# Nanobody replacements at the surface of an alpha/beta hydrolase

The target, an alpha/beta hydrolase from an unclassified Synechococcus (possibly one domain of it): MTPAFGGTVERLQLDLAGHRLGIMLERSGPRTAPLWLLLPALSTVSSRSEWKPLAEAVGDQRQLASLDWPGFGDSDRPAIGYDASLLRSALRAVLSYLHTIHPGRHNGSAGCGSWSPHR

The starting nanobody (VHH): QVQLQESGGGLVQAGGSLRLSCAASGHTGSIALMGWFRQAPGKEREFVGAILLFEPSPSYADSVKDRFTISRDNAKNTVYLEMNNLKPEDTAVYYCAASRAIPLDPYREGEYDYWGQGTQVTVSS

Predicted complex (target, then binder):
Amino acid sequence: MTPAFGGTVERLQLDLAGHRLGIMLERSGPRTAPLWLLLPALSTVSSRSEWKPLAEAVGDQRQLASLDWPGFGDSDRPAIGYDASLLRSALRAVLSYLHTIHPGRHNGSAGCGSWSPHR
Amino acid sequence: QVQLQESGGGLVQAGGSLRLSCAASGHTGSIALMGWFRQAPGKEREFVGAILLFEPSPSYADSVKDRFTISRDNAKNTVYLEMNNLKPEDTAVYYCAASRAIPLDPYREGEYDYWGQGTQVTVSS
């Protein structure tokens, strides 16, 4: 797998809206740095590669993550219906995964909400 | 660059309601998250709530969770803070904030790229 912004690539096998799909996730920067999830624009040529300039600019100051949406980039592209519900399920699954591997203060903060309820 | 403009602040009686607006302009297509912070006199700026623009799933500070609602105009780059059952302790300057990214920890002000100038909310007893 070739990184799009100099990170480590991982293909997540996710259950999304009744489909088992491989979703490409890339992470760069120090594992101990605060994490930003970056969403590619939803265009006909959507790809996590759009975040390469930001990754170069922030260097080691930030952990960055980005996915390729289902049906785009290096993610699975089966002949299925692609709609907002499928894309949102991918976002939820990726956020849940990132919370699992980066559990920090957001998991234990009683006074603050969470982005990602369980599916 | 993105510019944020708050509006709707003012004086309101305890128990009353107020609706703040935050309009985003500029390169708004890159915004993933918009939120609200507030700063009372003599206190540090604190998180109020935030909403993801792709999946409208608001997050709130516990102190406002049952009284405040964040919503978004689907056709615009505008986010609202509807404040109900206002209390004197809600008196603060309210700031709109936005980020190109989704931080795993949305309550930290350092996670937001863009800030408005703030709007005063004063709740009289």

The site had three parts. The binder's CDR3 ran along a target strand, forming backbone hydrogen bonds with target L35 and L37. CDR2 met a helix carrying target L87, R88, L91 and R92. Residues from all three CDRs gathered around W115, in a target loop.

All structures and binding effects described here were computed, and however plausible, none was measured. Numbering is sequential along each chain rather than by an antibody scheme, and residues belong to the binder unless marked as the target's.

## CDR3 at the tryptophan loop

The first mutant carried P106V, replacing a CDR3 proline that lay against target W115. Predicted affinity was essentially unchanged, so the starting design remained the running best. Valine kept that contact, while hydrogen bonds from D62 to target G111 and from P103 to target W115 disappeared.

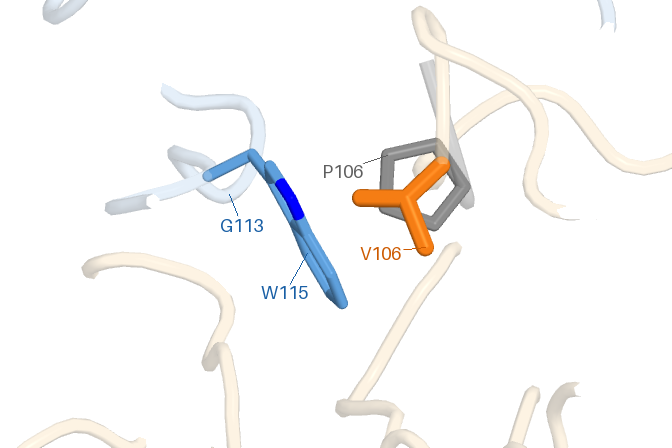
P106V beside target G113 and W115, with the old side chain gray, the new one orange and target residues blue. Here and below, any dashes link polar atoms that lie close in one sampled model; the discussion ignores those that don't recur across predictions.

P106Y put tyrosine in the same place beside target W115. This gave a predicted gain and became the running best. Tyrosine also rested on the tryptophan, while S57 gained a hydrogen bond to the backbone of target S116 and R108 reached target H106. A broad aromatic ring may suit this loop better than proline or valine.

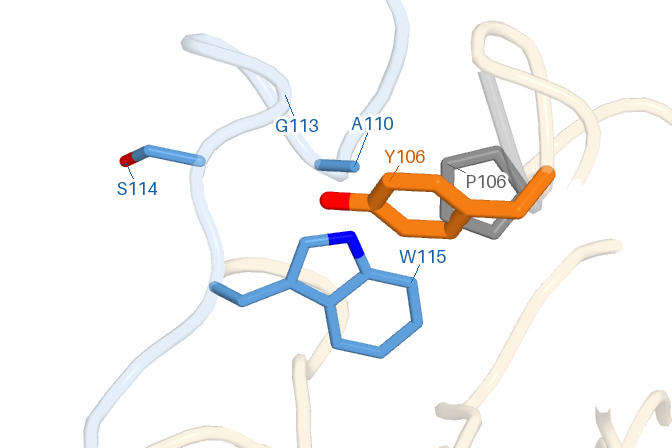
P106Y with target G113, S114 and W115.

## CDR3 along the strand

P103H replaced a proline that only grazed target L35 and W36. Predicted affinity was far lower. Histidine lay against target W36 and hydrogen-bonded to it, but S57 lost its bond and R108 came near the like-charged target R105. Proline's restricted backbone may have mattered more to the loop than the added contact.

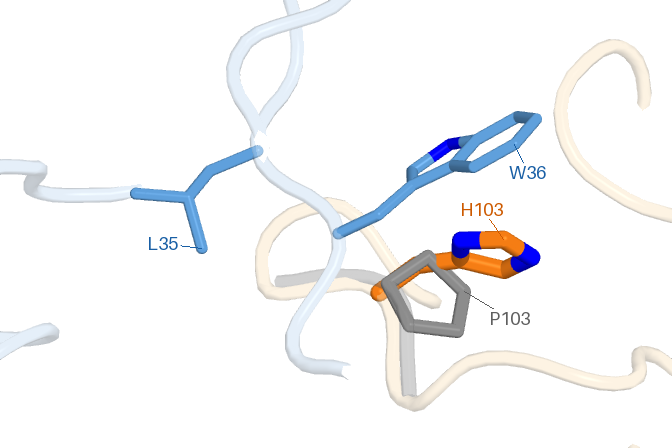
P103H with target L35 and W36.

A101I enlarged an alanine that sat against target W36. The result was a predicted loss. Isoleucine touched both target W36 and L38, while R108 left target H106. A bulky, branched side chain may have been awkward so close to the paired backbones.

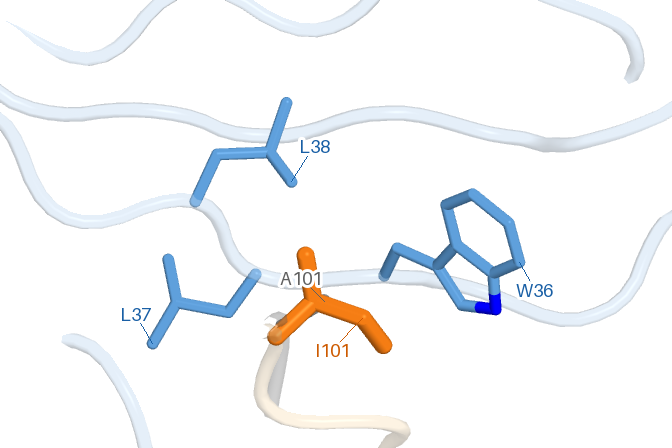
A101I with target W36, L37 and L38.

## Between the tryptophan loop and the strand

In CDR2, L52F replaced a leucine in contact with target W115. A large predicted loss followed. Phenylalanine found no stable partner, L33 lost target W115, and F54 exchanged its packing on target L87 and R88 for target L39. The ring probably disturbed its neighbours.

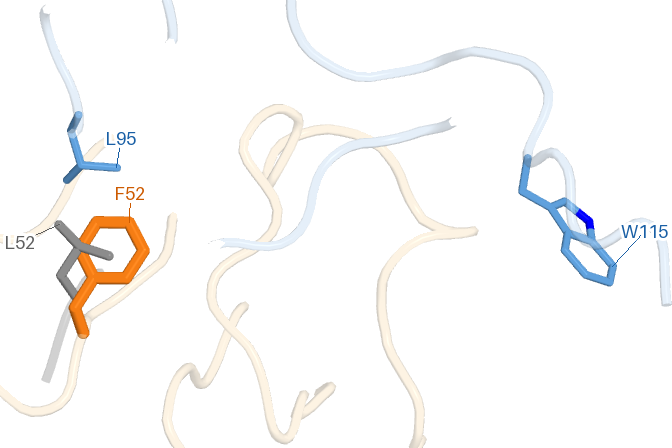
L52F with target L95 and W115.

The next mutant combined A101G and D105I in CDR3. The alanine had rested on target W36, and the aspartate had only brushed target P34, H102 and R105. Predicted affinity was lower. Neither new residue made much contact, and I102 no longer packed against target L37. Glycine may have loosened the loop, although the two replacements could not be judged separately.

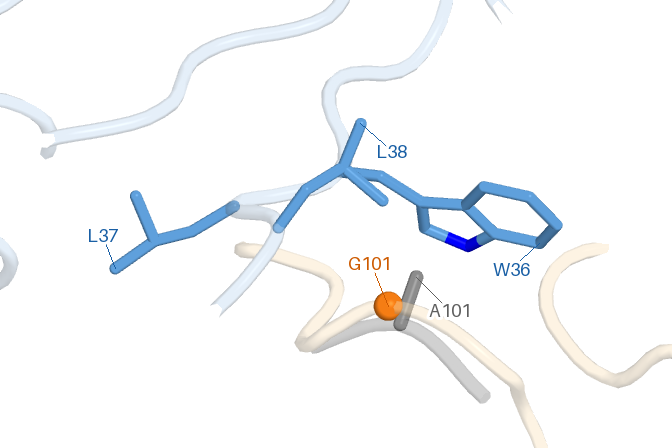
A101G with target W36, L37 and L38.

L33W in CDR1 and L52F in CDR2 replaced two leucines that both touched target W115. Together they produced a predicted loss. The binder shifted: F52 reached target L39 and L91, W33 scarcely met target W115, and F54 left target L42, W69 and L87. Two larger rings seemed too much for the original arrangement.

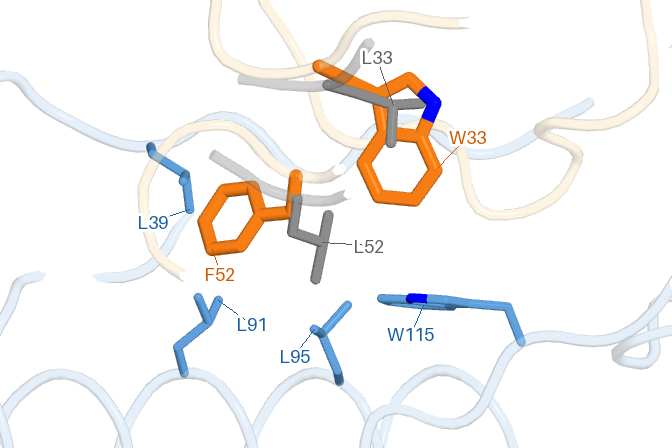
L52F and L33W with target L39, L91, L95 and W115.

L33A shortened the same CDR1 leucine beside target W115. Predicted affinity was higher, and this mutant, carrying P106Y as well, became the running best. Alanine made no lasting target contact, but I102 gained packing against target L91 and W115, and R100 against target W36. Removing bulk may have let CDR3 settle closer.

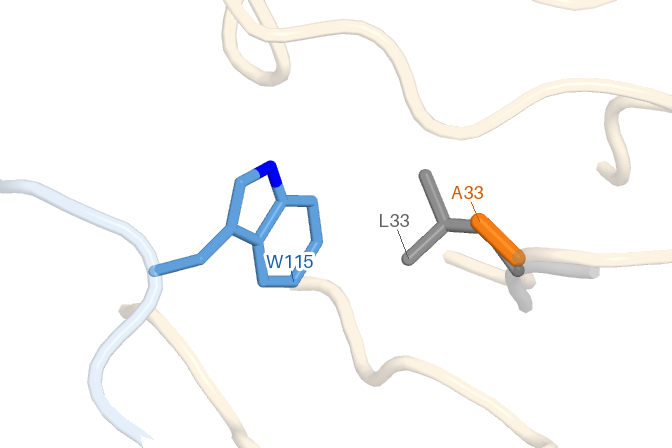
L33A with target W115.

## The CDR1 edge and the CDR3 contacts

A32T and Y106F came together. A32, in CDR1, had no consistent target partner, whereas Y106 now lay along target G113, S114 and W115 and hydrogen-bonded to the G113 backbone. The predicted loss was large. The binder could not be placed reliably, leaving its new contacts unknown. Removal of the tyrosine hydroxyl was a plausible cause, but so was the threonine.

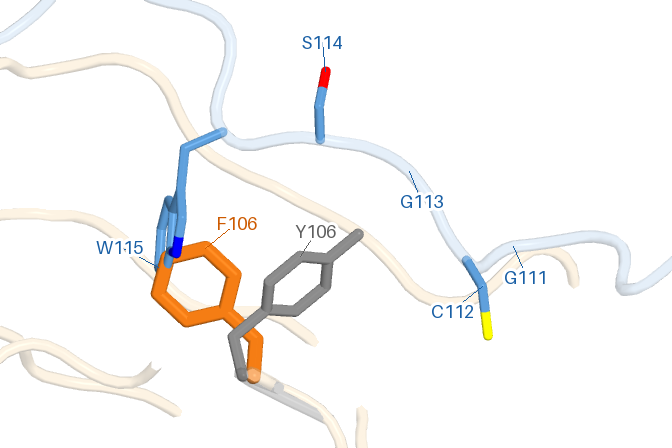
Y106F laid onto the running best's pose, with target G113, S114 and W115.

S57V and I102Y changed a CDR2 serine that skimmed target W115 and P117, and a CDR3 isoleucine nestled among target L37, L39, L91 and W115. Predicted affinity fell sharply. Y102 kept the backbone bond to target L37 but traded target W115 for L95, and V57 had no regular contact. The binder moved, taking A50 and L52 off the tryptophan. Tyrosine may have been too large here, though valine could have contributed.

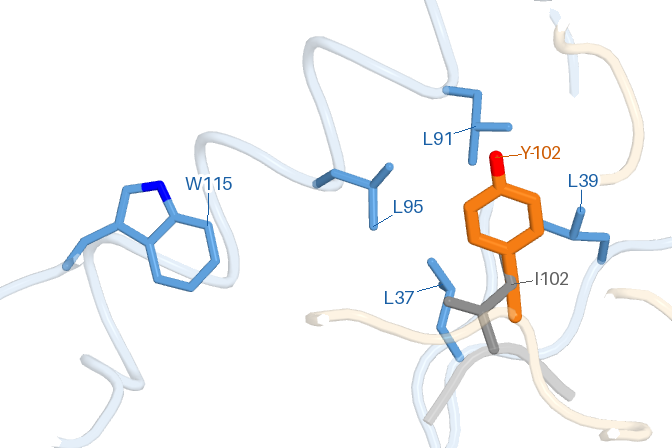
I102Y with target L37, L39, L91, L95 and W115.

D105L and Y107F replaced an aspartate hydrogen-bonded to target H102 and a tyrosine lightly touching target G104 and H106. This mutant had far lower predicted affinity. L105 met target P34, which E111 no longer touched, and F107 met target H106 and A110. New nonpolar contacts apparently failed to compensate for removing one or both polar groups.

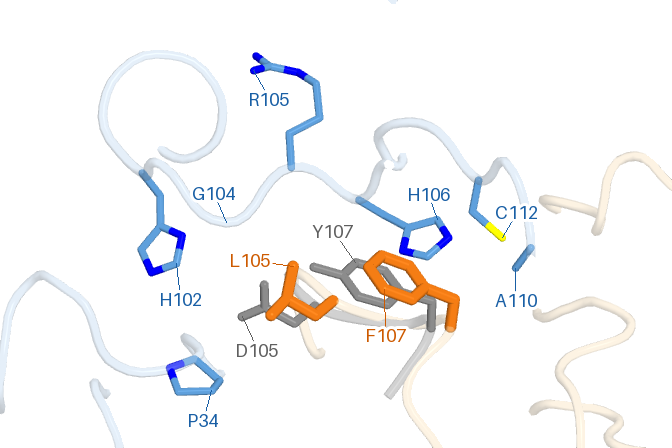
Y107F and D105L with target P34, H102, H106 and A110.

A32S added a hydroxyl to the CDR1 alanine, which had no persistent target contact. Predicted affinity stayed about level, and the replacement was not kept. Serine just reached target L39, with no other change in contacts, suggesting room for a small side chain.

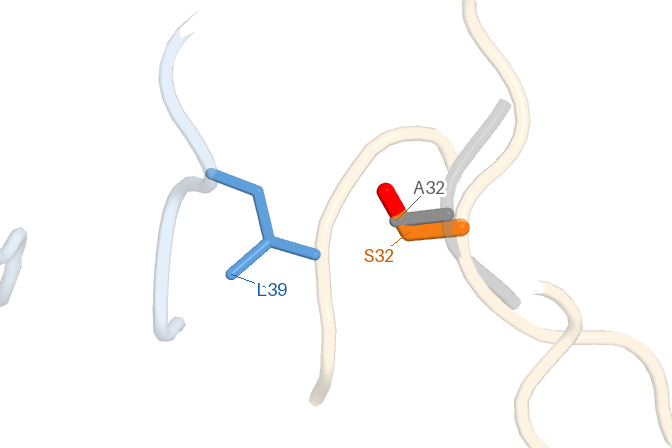
A32S with target L39.

A32L changed that alanine again, alongside E111D in CDR3. The glutamate had touched target P34, made a backbone hydrogen bond to target W36 and formed a salt bridge with target R62. The pair brought a large predicted loss. D111 kept both polar links and L32 reached target L39, but F54 lost target L42, W69 and L87. Either the larger leucine or the shorter acid might have displaced CDR2.

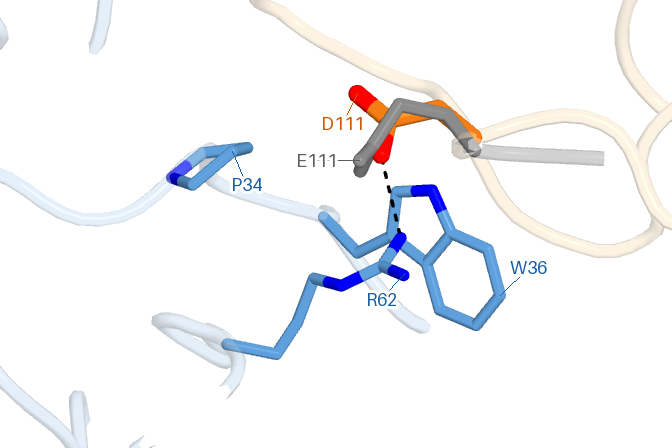
E111D with target P34, W36 and R62.

A32E and S57N placed a charge at the same unengaged CDR1 position and an amide where serine had grazed target W115 and P117. Predicted affinity was much lower. No dependable pose emerged, so contacts could not explain the result or separate the replacements.

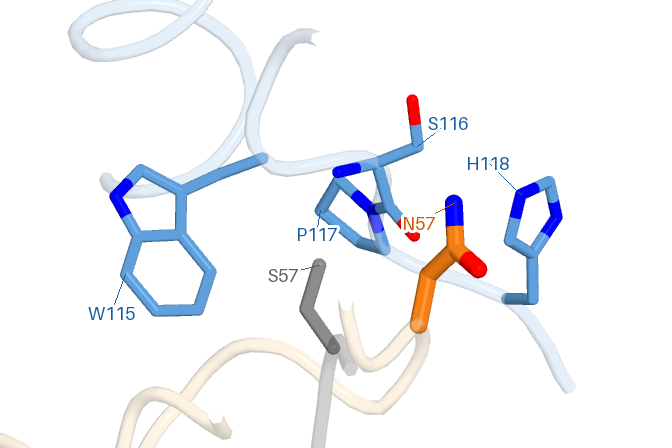
S57N laid onto the running best's pose, with target W115, S116, P117 and H118.

L104I and E111I both altered CDR3. The leucine had fitted against target L35, L98, H99 and H102, and the glutamate had paired with target R62. The outcome was a large predicted loss. I104 kept the backbone bond to target L35 but exchanged target H102 for L37. I111 lay along target P34, L35 and W36 without a salt bridge, and F54 again left target L42, W69 and L87. The missing charge, the altered branching or both may have been responsible.

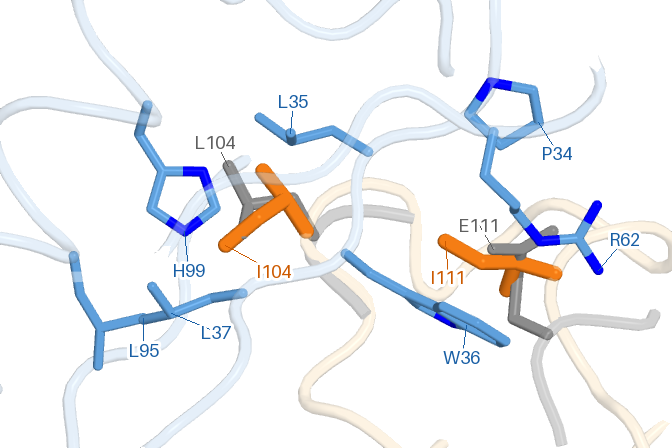
L104I and E111I with target P34, L35, W36, L37, R62 and H99.

## CDR2 at the helix and the target's tail

F54Y was paired with D105H. The phenylalanine had occupied a pocket formed by target L42, W69, L87 and R88, while the aspartate had hydrogen-bonded to target H102. Predicted affinity dropped steeply, and the binder's placement was uncertain. A hydroxyl could be costly in that largely nonpolar pocket, but the histidine could not be ruled out.

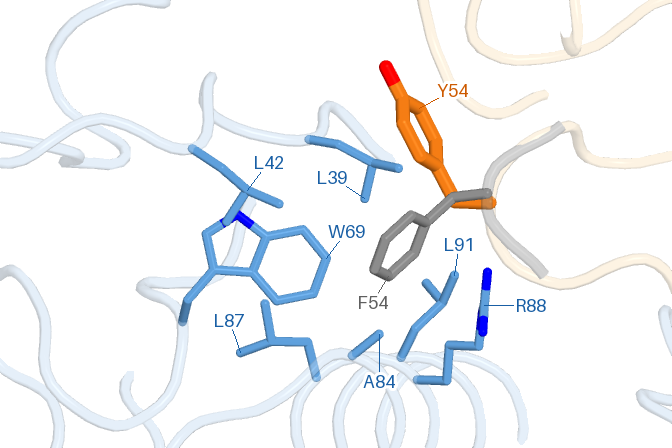
F54Y laid onto the running best's pose, with target L42, W69, L87 and R88.

L52I and E55D replaced the leucine on target W115 and a glutamate that formed salt bridges with target R88 and R92. They yielded a predicted gain, and both joined the running best. I52 still touched the tryptophan, while D55 lay against target R88 and bridged only to target R92. These contacts did not explain the gain, and neither replacement was tried alone.

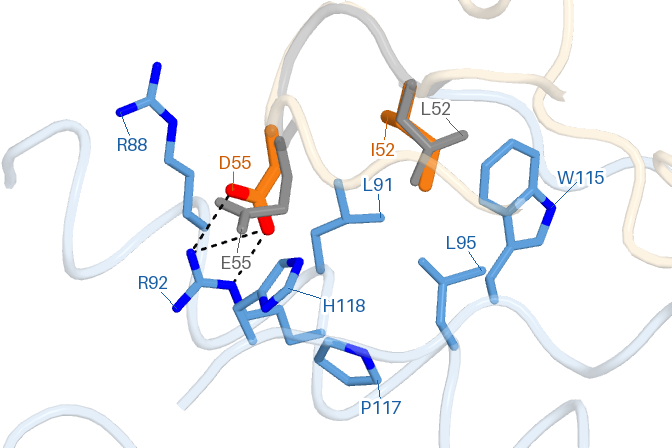
E55D and L52I with target R88, R92 and W115.

S57D replaced a serine that now hydrogen-bonded to the backbone of target S116. Predicted affinity hardly moved, and the running best stood. Aspartate contacted target S116 and formed a salt bridge with target R119, while packing was lost between D62 and target G111 and between Y107 and target R105. Those losses, or the cost of stripping water from the charges, may have offset the bridge.

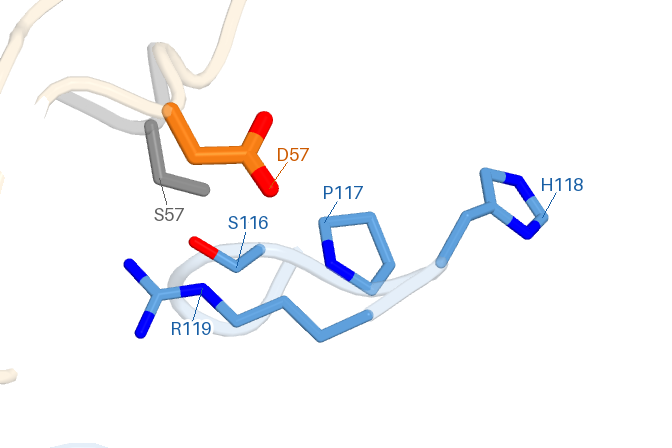
S57D with target S116, P117, H118 and R119.

## The whole interface

The best design overall carried L33A, L52I, E55D and P106Y, and its predicted affinity was far higher than that of the start.

Its sequence: QVQLQESGGGLVQAGGSLRLSCAASGHTGSIAAMGWFRQAPGKEREFVGAIILFDPSPSYADSVKDRFTISRDNAKNTVYLEMNNLKPEDTAVYYCAASRAIPLDYYREGEYDYWGQGTQVTVSS

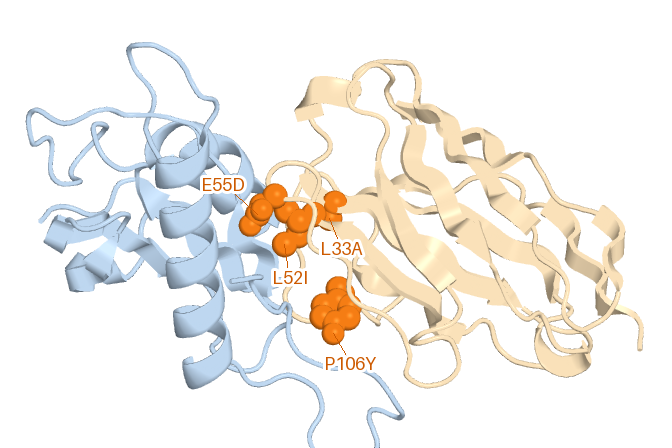
The final complex, with the target pale blue, the binder pale orange and side chains that differ from the start as orange spheres.

In this confidently modelled interface, I102 and L104 paired their backbones with the target strand and set their side chains among target leucines. F54 filled the pocket beside the helix, while I52, I102 and Y106 helped enclose target W115. D55 and E111 met target R92 and R62, respectively.

The predictions favored tyrosine at binder position 106, proline at 103, alanine at 33 and 101, and alanine or serine at 32. They favored isoleucine at 52 and aspartate at 55 as a pair. They also supported keeping the aromatic F54, the aliphatic I102 and L104, the polar D105 and Y107, and the long acid E111, although these were changed only in double mutants.

The predictions argued against aromatic bulk at 52, extra bulk at 101, and replacements that drew F54 out of its pocket. An added contact was a poor guide by itself, since several mutants with lower predicted affinity gained one locally while losing others across the interface.